The target here is the kinesin light chain from Rotaria sp. Silwood2, or possibly one domain of it, the part of the kinesin motor that helps it connect to cargo. The surface the binder covers is made mostly of helices. It has a greasy middle, lined with phenylalanine, leucine and methionine, and a rim where positive and negative side chains both sit within reach of a partner. The binder is a 63-residue minibinder that lays several of its own helices over that surface.

Target sequence: MFANCHMDIDRAMYDITSYDNALKHYEASLTIRKNELGECHSEVGISYSCIGAALCRQGEMHRSLENLHRTIKIQEQTLPSNNLELAETYNSLGLAYFTLNNLQQVANYFQKSLNIHLQILPEDHPAIRFAYNNLSRVLENDQRYEQVLLVHVKRR

Starting binder sequence: MKELFKKNFTPEQRERFKAEAKNPLDFQLLAREIFREDGKSEDEFYEFMNSISVFGMLEIVKQ

A model of the two together, with the target as the first chain:
């Protein structure tokens, strides 16, 4: 998900000394894309995800979350429900909420990401193990034993 | 902090983590970028991430 942003602009976006310039570039691109393509277009979603990434690097996690939520709203309308980009956006939302210590939302979004990966990838795929392990550890840390047991039973 | 983190990254790359990875999301993004720069596969990236976990990422970025 966020990896696509460095492919879409000249290297200024990920220059550690010019995050403000990268953000200005992405916001200008967002405005142009909304005007030319409409608010519910996959390229507008990409702009929101890039803005979210830049804000995350600046430590603006609440603003990053706002942009990630706009990204996921567009992706849910424009991508197949079993799309890997959608799964990666759910994973990013989970990590953002983990940074904010909102473990209930972490579990919610890691579960959504896992469900998509299970539809697409072999059960022994490293990405499946990663998603399962992260979800299980978050649920155990939040002391929601019943949910951990349910995840274990249904995702084997 | 973690031996697996030190084993997978050069000192220069580890300094990038200190400068850029302030939270688990940043950590995952940077780790994926570095694995791609090093020519490693997505599977190798996920095997590394499995060895660290989301809680391990938090421990590393808090340093």
């Amino acid at each position: 998900m966020f990896a696509n942003c460095h492919m879409d602009i000249d290297r200024a976006m990920y220059d550690i000394t010019s995050y403000d310039n990268a953000l200005k570039h992405y916001e200008a691109s967002l405005t142009i894309r909304k005007n030319e393509l409409g608010e519910c277009h996959s390229e507008v979603g990409i702009s929101y995800s890039c803005i979210g990434a830049a804000l995350c690097r600046q430590g603006e996690m609440h603003r990053s979350l706002e942009n990630l939520h706009r990204t996921i709203k567009i992706q849910e309308q424009t991508l197949p429900s079993n799309n890997l980009e959608l799964a990666e956006t759910y994973n990013s939302l989970g990590l953002a909420y983990f940074t904010l210590n909102n473990l209930q939302q972490v579990a919610n979004y890691f579960q959504k990401s896992l469900n998509i990966h299970l539809q697409i990838l072999p059960e022994d795929h490293p990405a499946i193990r990663f998603a399962y392990n992260n979800l299980s550890r978050v649920l155990e840390n939040d002391q929601r034993y019943e949910q951990v047991l349910l995840v274990h039973v249904k995702r084997r | 902090m973690k031996e697996l983190f030190k084993k997978n990254f050069t000192p220069e790359q580890r300094e990038r983590f200190k400068a850029e990875a302030k939270n688990p999301l940043d950590f995952q993004l940077l780790a994926r970028e570095i694995f791609r720069e090093d020519g490693k596969s997505e599977d190798e990236f996920y095997e590394f991430m499995n060895s660290i976990s989301v809680f391990g990422m938090l421990e590393i970025v808090k340093q």

In the starting model, binder L25 and L29 covered target F2, with L25 also reaching C56, S92 and L95. Further along, binder P24, V54, F55 and L58 all packed around target F98, and binder Y46, M49 and N50 sat against target F130. Around the edge, binder E20, D26 and E33 formed salt bridges with target R57, binder R32 paired with target E88, and binder E47 paired with target R129.

None of this comes from the bench: the structures are modelled, and each effect was worked out by comparing how a structure prediction model scored the interfaces. Every mutant below was built on the current lead, meaning the best design up to that point.

### Trial 1: E47R

Binding of the binder after E47R was predicted to be on par with that of the current lead, here the starting design. E47 sits on binder helix 4, where it made a salt bridge with target R129. The mutation put a positive charge near that arginine, so the salt bridge went, and R47 packed on target P126 instead. The new packing may have made up for the lost charge pair. The starting design stayed the lead.

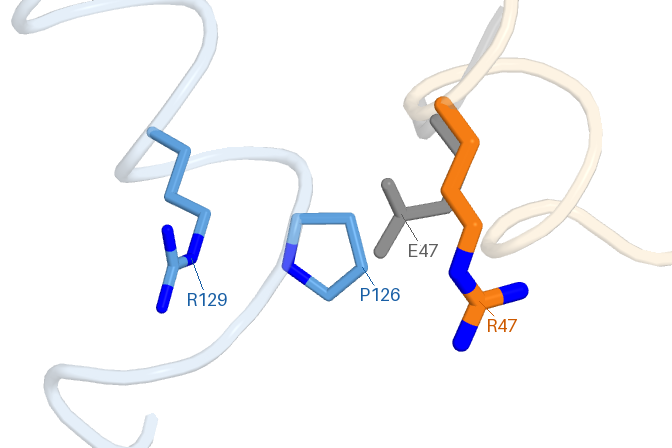
Close-up of E47R, with the old binder side chain in gray, the new one in orange, and target residues P126 and R129 in blue. Dashes in these pictures mark polar contacts in a single prediction; some don't hold up in repeat predictions, and the text doesn't count them.

### Trial 2: V54M + F55Y

The binder bearing V54M + F55Y was predicted to stick to the target better than the current lead. Both positions are on binder helix 5. V54 had packed on target F98 and N134, and M54 kept those while adding L95, V106, F110 and V138. The hydrogen bond from the binder's own backbone at position 54 to N134 also survived. F55 had touched target F98, R137, V138 and N141, and Y55 kept only F98 and R137. The longer methionine plausibly helped by filling more of the greasy pocket, but the two mutations were never separated, so the credit belongs to the pair. This mutant became the current lead.

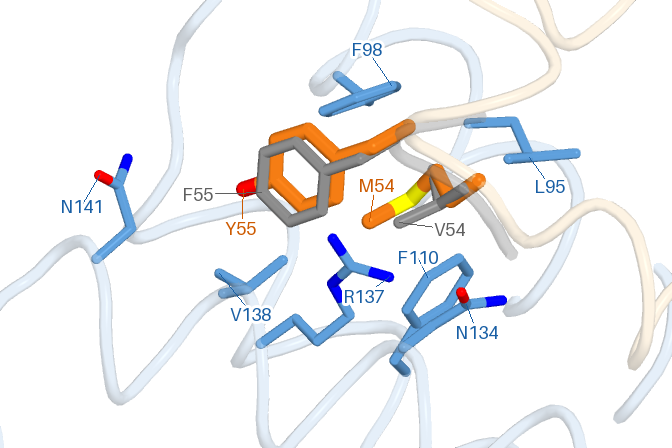
Close-up of V54M and F55Y, with target residues L95, F98, F110, N134, R137, V138 and N141.

### Trial 3: P24F + D26E

After P24F + D26E, the predicted affinity for the target was lower. Both residues are on binder helix 3. In the lead, P24 packed on target F98, while D26 touched C56 and held a salt bridge with R57. The model did not settle on a reliable placement for the mutant, so there are no new contacts to reason from, and the drop can't be pinned on either mutation. The lead was unchanged.

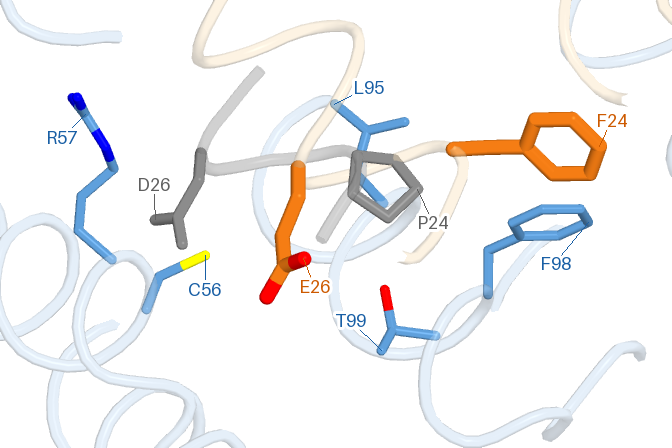
Close-up of P24F and D26E, with target residues C56, R57, L95, F98 and T99.

### Trial 4: L25D + Y55W

For the L25D + Y55W variant, predicted affinity relative to the current lead stayed level. On helix 3, binder L25 had packed on target C56, S92 and L95; D25 kept L95 and hydrogen-bonded to S92. On helix 5, W55 held F98 and R137 and added V138 and N141. The whole binder also shifted: E20 gave up its salt bridge with target R57, while E33 gained one with R11. Swapping a greasy residue for a charged one may have cost something that the larger tryptophan repaid, but with a moved pose that is only a guess. The mutant was not carried forward.

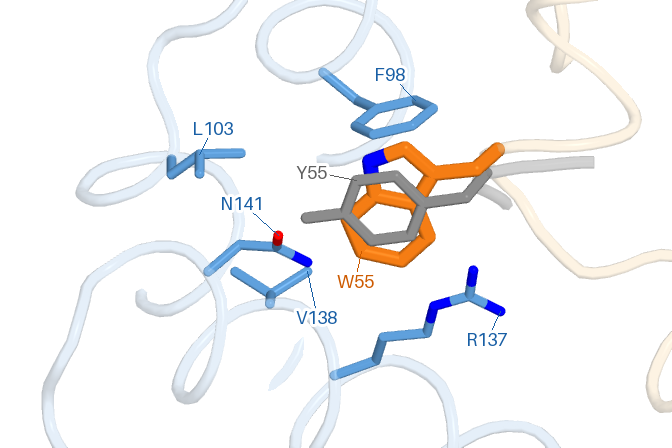
Close-up of Y55W, with target residues F98, L103, R137, V138 and N141.

### Trial 5: S53Y

S53Y in the binder was predicted to weaken binding to the target. S53 lies in the loop leading into helix 5, and in the lead it only grazed target N134 and R137. Y53 packed properly on R137, yet the mutant still ranked lower. Elsewhere, binder N23 lost its contact with target M61. A bulky side chain may simply be awkward in this loop, though the contacts don't prove it. The lead kept its serine.

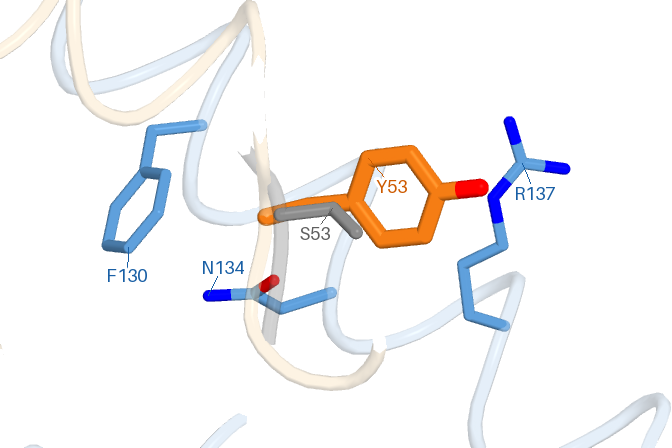
Close-up of S53Y, with target residues F130, N134 and R137.

### Trial 6: E20K + P24I

The E20K + P24I variant was set against the current lead, and its predicted binding was inferior. Binder E20, on helix 2, packed on target Y14, hydrogen-bonded to Y19 and made a salt bridge with R57; P24 packed on F98. Lysine can't form that salt bridge with an arginine, which is one possible cost. But the mutant had no dependable modelled pose, and two residues changed at once, so the cause stays open. The lead stood.

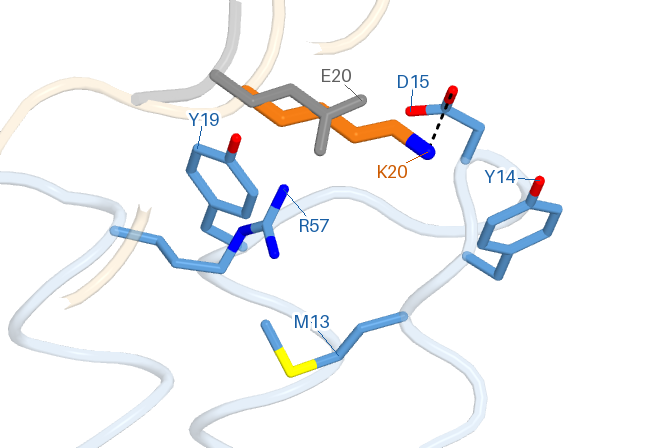
Close-up of E20K, with target residues M13, Y14, D15, Y19 and R57.

### Trial 7: E20K + L30Y

Binding after E20K + L30Y was predicted to be on par with that of the current lead. This time K20 had a clear placement: it packed on target Y14 and hydrogen-bonded to that residue's backbone, in place of E20's links to Y19 and R57. On helix 3, L30 had only brushed target R57, while Y30 packed on M13. The new contacts may have offset the lost salt bridge. So E20K was tolerated in this company, and the lead did not change.

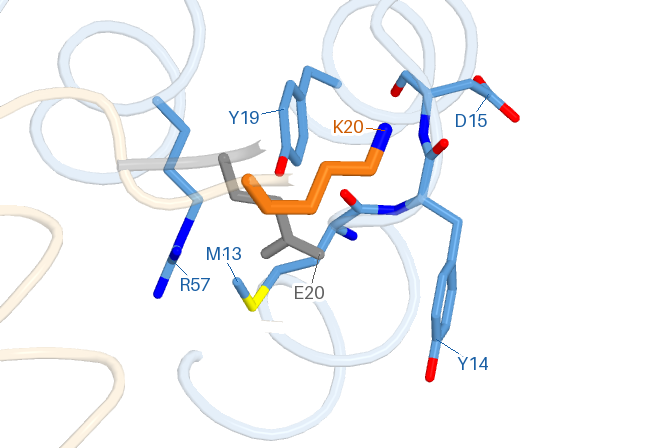
Close-up of E20K, with target residues M13, Y14, D15, Y19 and R57.

### Trial 8: L29F + L30Y

The binder bearing L29F + L30Y was predicted to stick to the target as well as the current lead. L29 had packed on target F2; F29 turned to H6 and R57 instead. Y30 packed on Y14 and R57. Binder L25 also picked up A96, S53 hydrogen-bonded to R137 and M57 reached F130, while N23 lost M61. More aromatic surface rearranged the contacts without a predicted gain, perhaps because the old ones were given up in exchange. The lead remained.

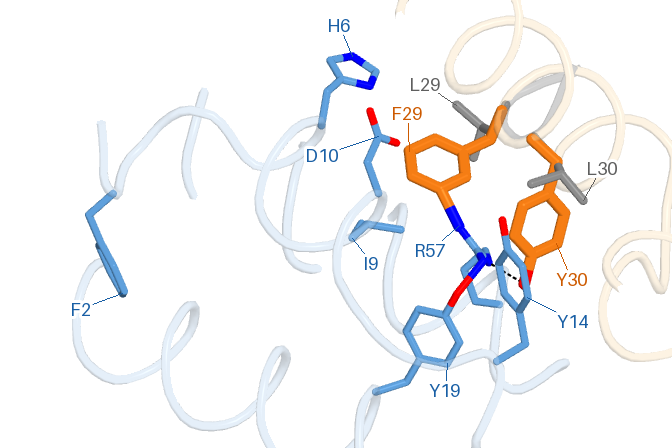
Close-up of L29F and L30Y, with target residues F2, H6, I9, D10, Y14, Y19 and R57.

### Trial 9: E20K + L29P

After E20K + L29P, the predicted affinity for the target was lower. In the lead, E20 held target Y14, Y19 and R57, and L29 packed on F2. Neither new side chain was placed reliably. Proline generally disfavors the middle of a helix, which could matter at position 29, but this double mutant can't show which change did the harm. It was dropped.

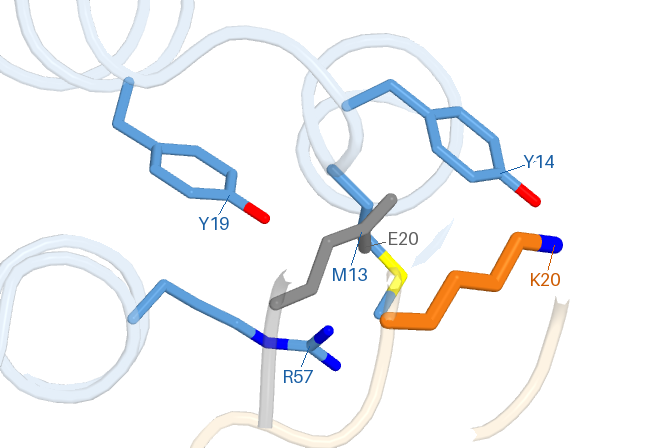
Close-up of E20K, with target residues M13, Y14, Y19 and R57.

### Trial 10: Y46I

For the Y46I variant, predicted affinity relative to the current lead fell. Y46 is on binder helix 4, where it packed on target P126, A127 and F130 and hydrogen-bonded to E88. Isoleucine is greasy but has neither the aromatic ring nor the hydroxyl, so it could not replace that hydrogen bond. That is a likely reason, although the mutant's pose was too uncertain to read its contacts. Y46 stayed.

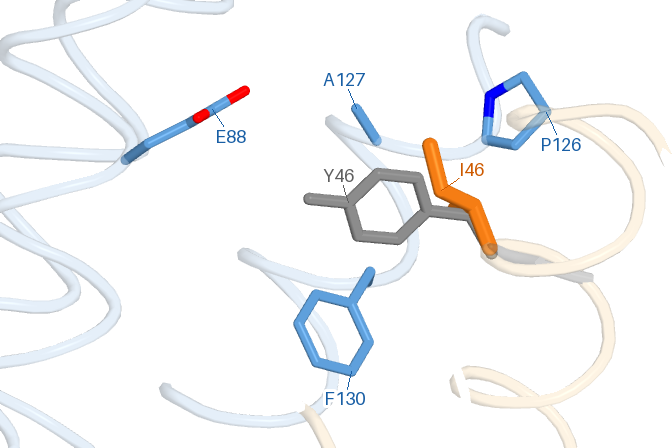
Close-up of Y46I, with target residues E88, P126, A127 and F130.

### Trial 11: N23D

N23D in the binder was predicted to weaken binding to the target. N23 sits in the loop before helix 3 and packed on target M61 and T99. D23 kept T99 but lost M61, and neighboring binder K22 gained a hydrogen bond to the backbone of target R57. A negative charge is probably less at home than a neutral amide beside a greasy methionine. The lead kept its asparagine.

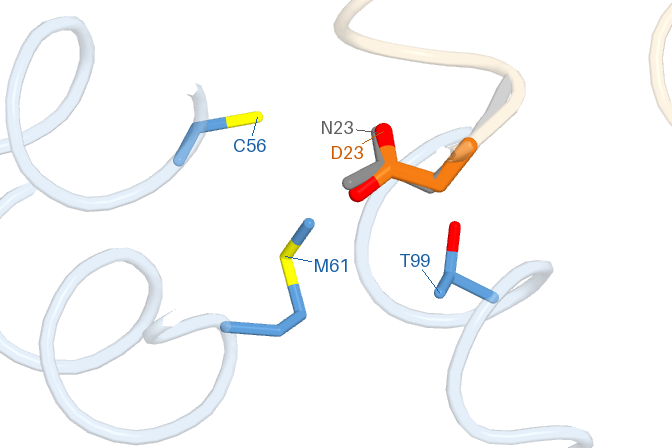
Close-up of N23D, with target residues C56, M61 and T99.

### Trial 12: E33Q

The E33Q variant was set against the current lead, and its predicted binding was indistinguishable. In the lead, E33 on helix 3 sat near target D10, a pairing of like charges. Q33 removed that clash and both packed on and hydrogen-bonded to target Y14, but binder N23 lost M61. Easing the repulsion seems to have been worth little overall. No change to the lead.

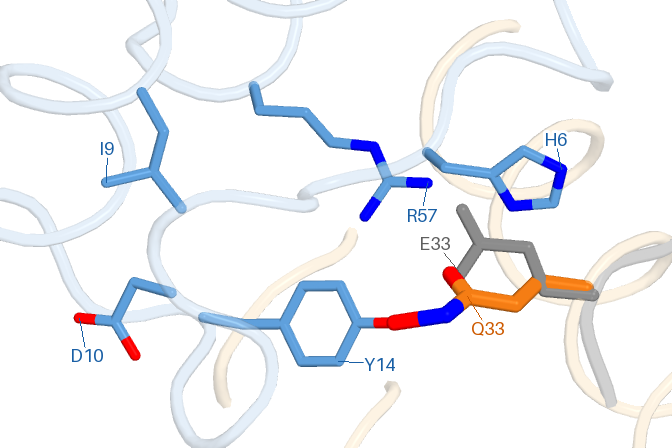
Close-up of E33Q, with target residues H6, I9, D10, Y14 and R57.

### Trial 13: L29P

Binding after L29P was predicted to be on par with that of the current lead. L29's packing on target F2 vanished, and P29 made no lasting contact of its own. Binder Q28 also lost its hydrogen bond to N91, and N50 its packing on R129. The contacts alone would suggest a loss, and they don't explain why none was predicted. The lead was kept.

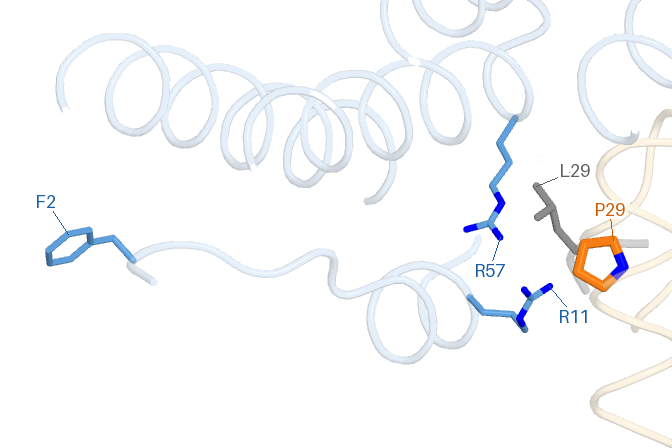
Close-up of L29P, with target residues F2, R11 and R57.

### Trial 14: S53G

The binder bearing S53G was predicted to stick to the target better than the current lead. S53 had barely met target N134 and R137, and G53 had no steady contact at all. Binder N23 lost M61 as well, so the contact list offers no gain to point to. One inference is that this loop favors a minimal side chain, which also fits the poorer result with tyrosine. S53G was carried forward.

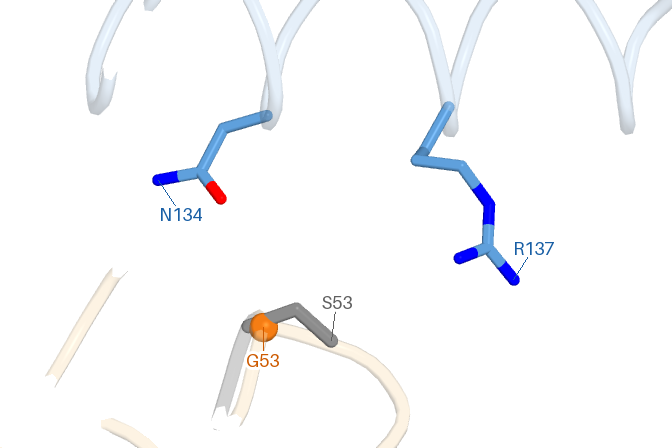
Close-up of S53G, with target residues N134 and R137.

### Trial 15: D26S

After D26S, the predicted affinity for the target was far higher. D26 had held a salt bridge with target R57. S26 gave that up and packed on C56 and R57 instead. Nearby, binder N23 hydrogen-bonded to the backbone of C56 and regained M61, and L29 reached A53. A small, uncharged side chain may let this stretch sit more snugly, at a spot where the charge pair was evidently dispensable. This mutant became the current lead.

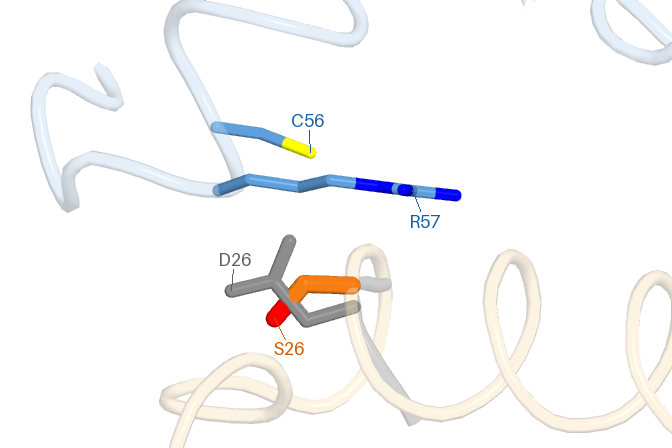
Close-up of D26S, with target residues C56 and R57.

### Trial 16: N50A

For the N50A variant, predicted affinity relative to the current lead rose. N50, on helix 4, had hydrogen-bonded to the target backbone at P126 and F130 while packing on R129 and F130. A50 lost the hydrogen bonds but kept the packing. Binder M57 gained L95 and F130, and the backbone of M54 again hydrogen-bonded to N134; D43 lost P126 and M54 lost L95. A small nonpolar residue probably suits the ground beside F130 better than a polar amide. N50A was carried forward.

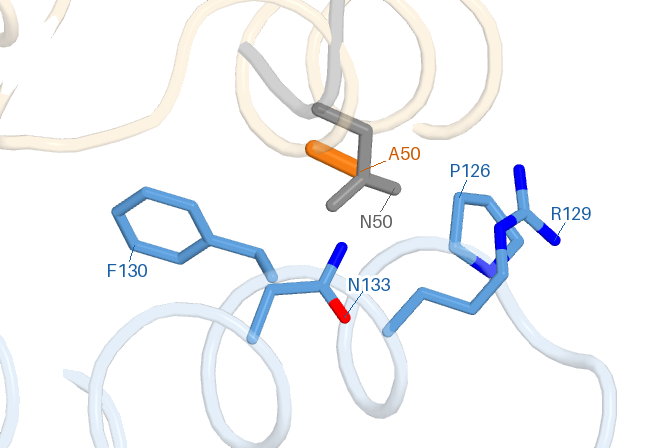
Close-up of N50A, with target residues P126, R129, F130 and N133.

### Trial 17: L25V

L25V in the binder was predicted to leave binding to the target as is. V25 kept target F2, C56, M61 and L95, swapping S92 for A96. P24 gained T99, while E20 lost Y14 and S26 lost C56. Valine is smaller but still greasy, which probably explains why so little changed. The lead kept its leucine.

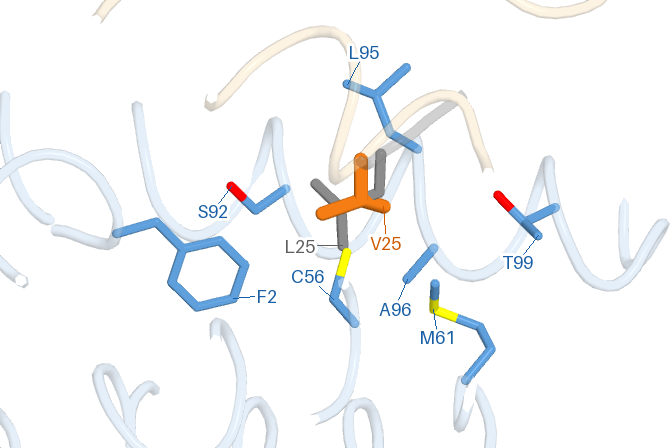
Close-up of L25V, with target residues F2, C56, M61, S92, L95, A96 and T99.

### Where it ended up

The best design overall was the N50A mutant, which combined V54M, F55Y, S53G, D26S and N50A. Its predicted binding was far better than that of the starting design, and its modelled interface was confident.

Final binder sequence: MKELFKKNFTPEQRERFKAEAKNPLSFQLLAREIFREDGKSEDEFYEFMASIGMYGMLEIVKQ

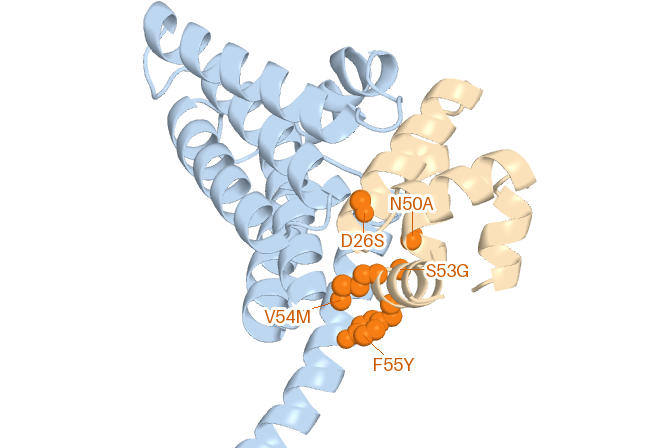
The whole final complex, with the target in pale blue, the binder in pale orange, and the side chains that differ from the start as orange spheres.

### What this target wants from a binder

The predictions favor a greasy core with small residues fitted around it. Around target F98, V106, F110 and V138, a long, flexible nonpolar side chain such as M54 looks right, with an aromatic at 55, though M54 and Y55 were only tested together. Facing target P126, A127 and F130, keep Y46, which also reaches E88, and keep position 50 small and nonpolar. Over F2, C56 and L95, position 25 accepts leucine or valine; aspartate held level only alongside Y55W and a shifted pose.

Near target C56 and R57, the predictions favor a small, uncharged residue at 26, the largest single gain seen. At 23, keep the neutral asparagine by M61 and T99 rather than aspartate. In the loop at 53, choose glycine and avoid bulk.

The charged rim is more forgiving. E47R and E33Q were both predicted to be neutral, so those charges look adjustable. E20K was neutral with L30Y but came out worse with P24I or L29P, so treat it with caution. Position 29 tolerated proline alone, and phenylalanine alongside L30Y. Replacing P24 never helped, but it was only ever changed together with another residue, so keeping it is the cautious choice, not a proven rule. The R32 pairing with target E88 was never tested, so its worth remains unknown.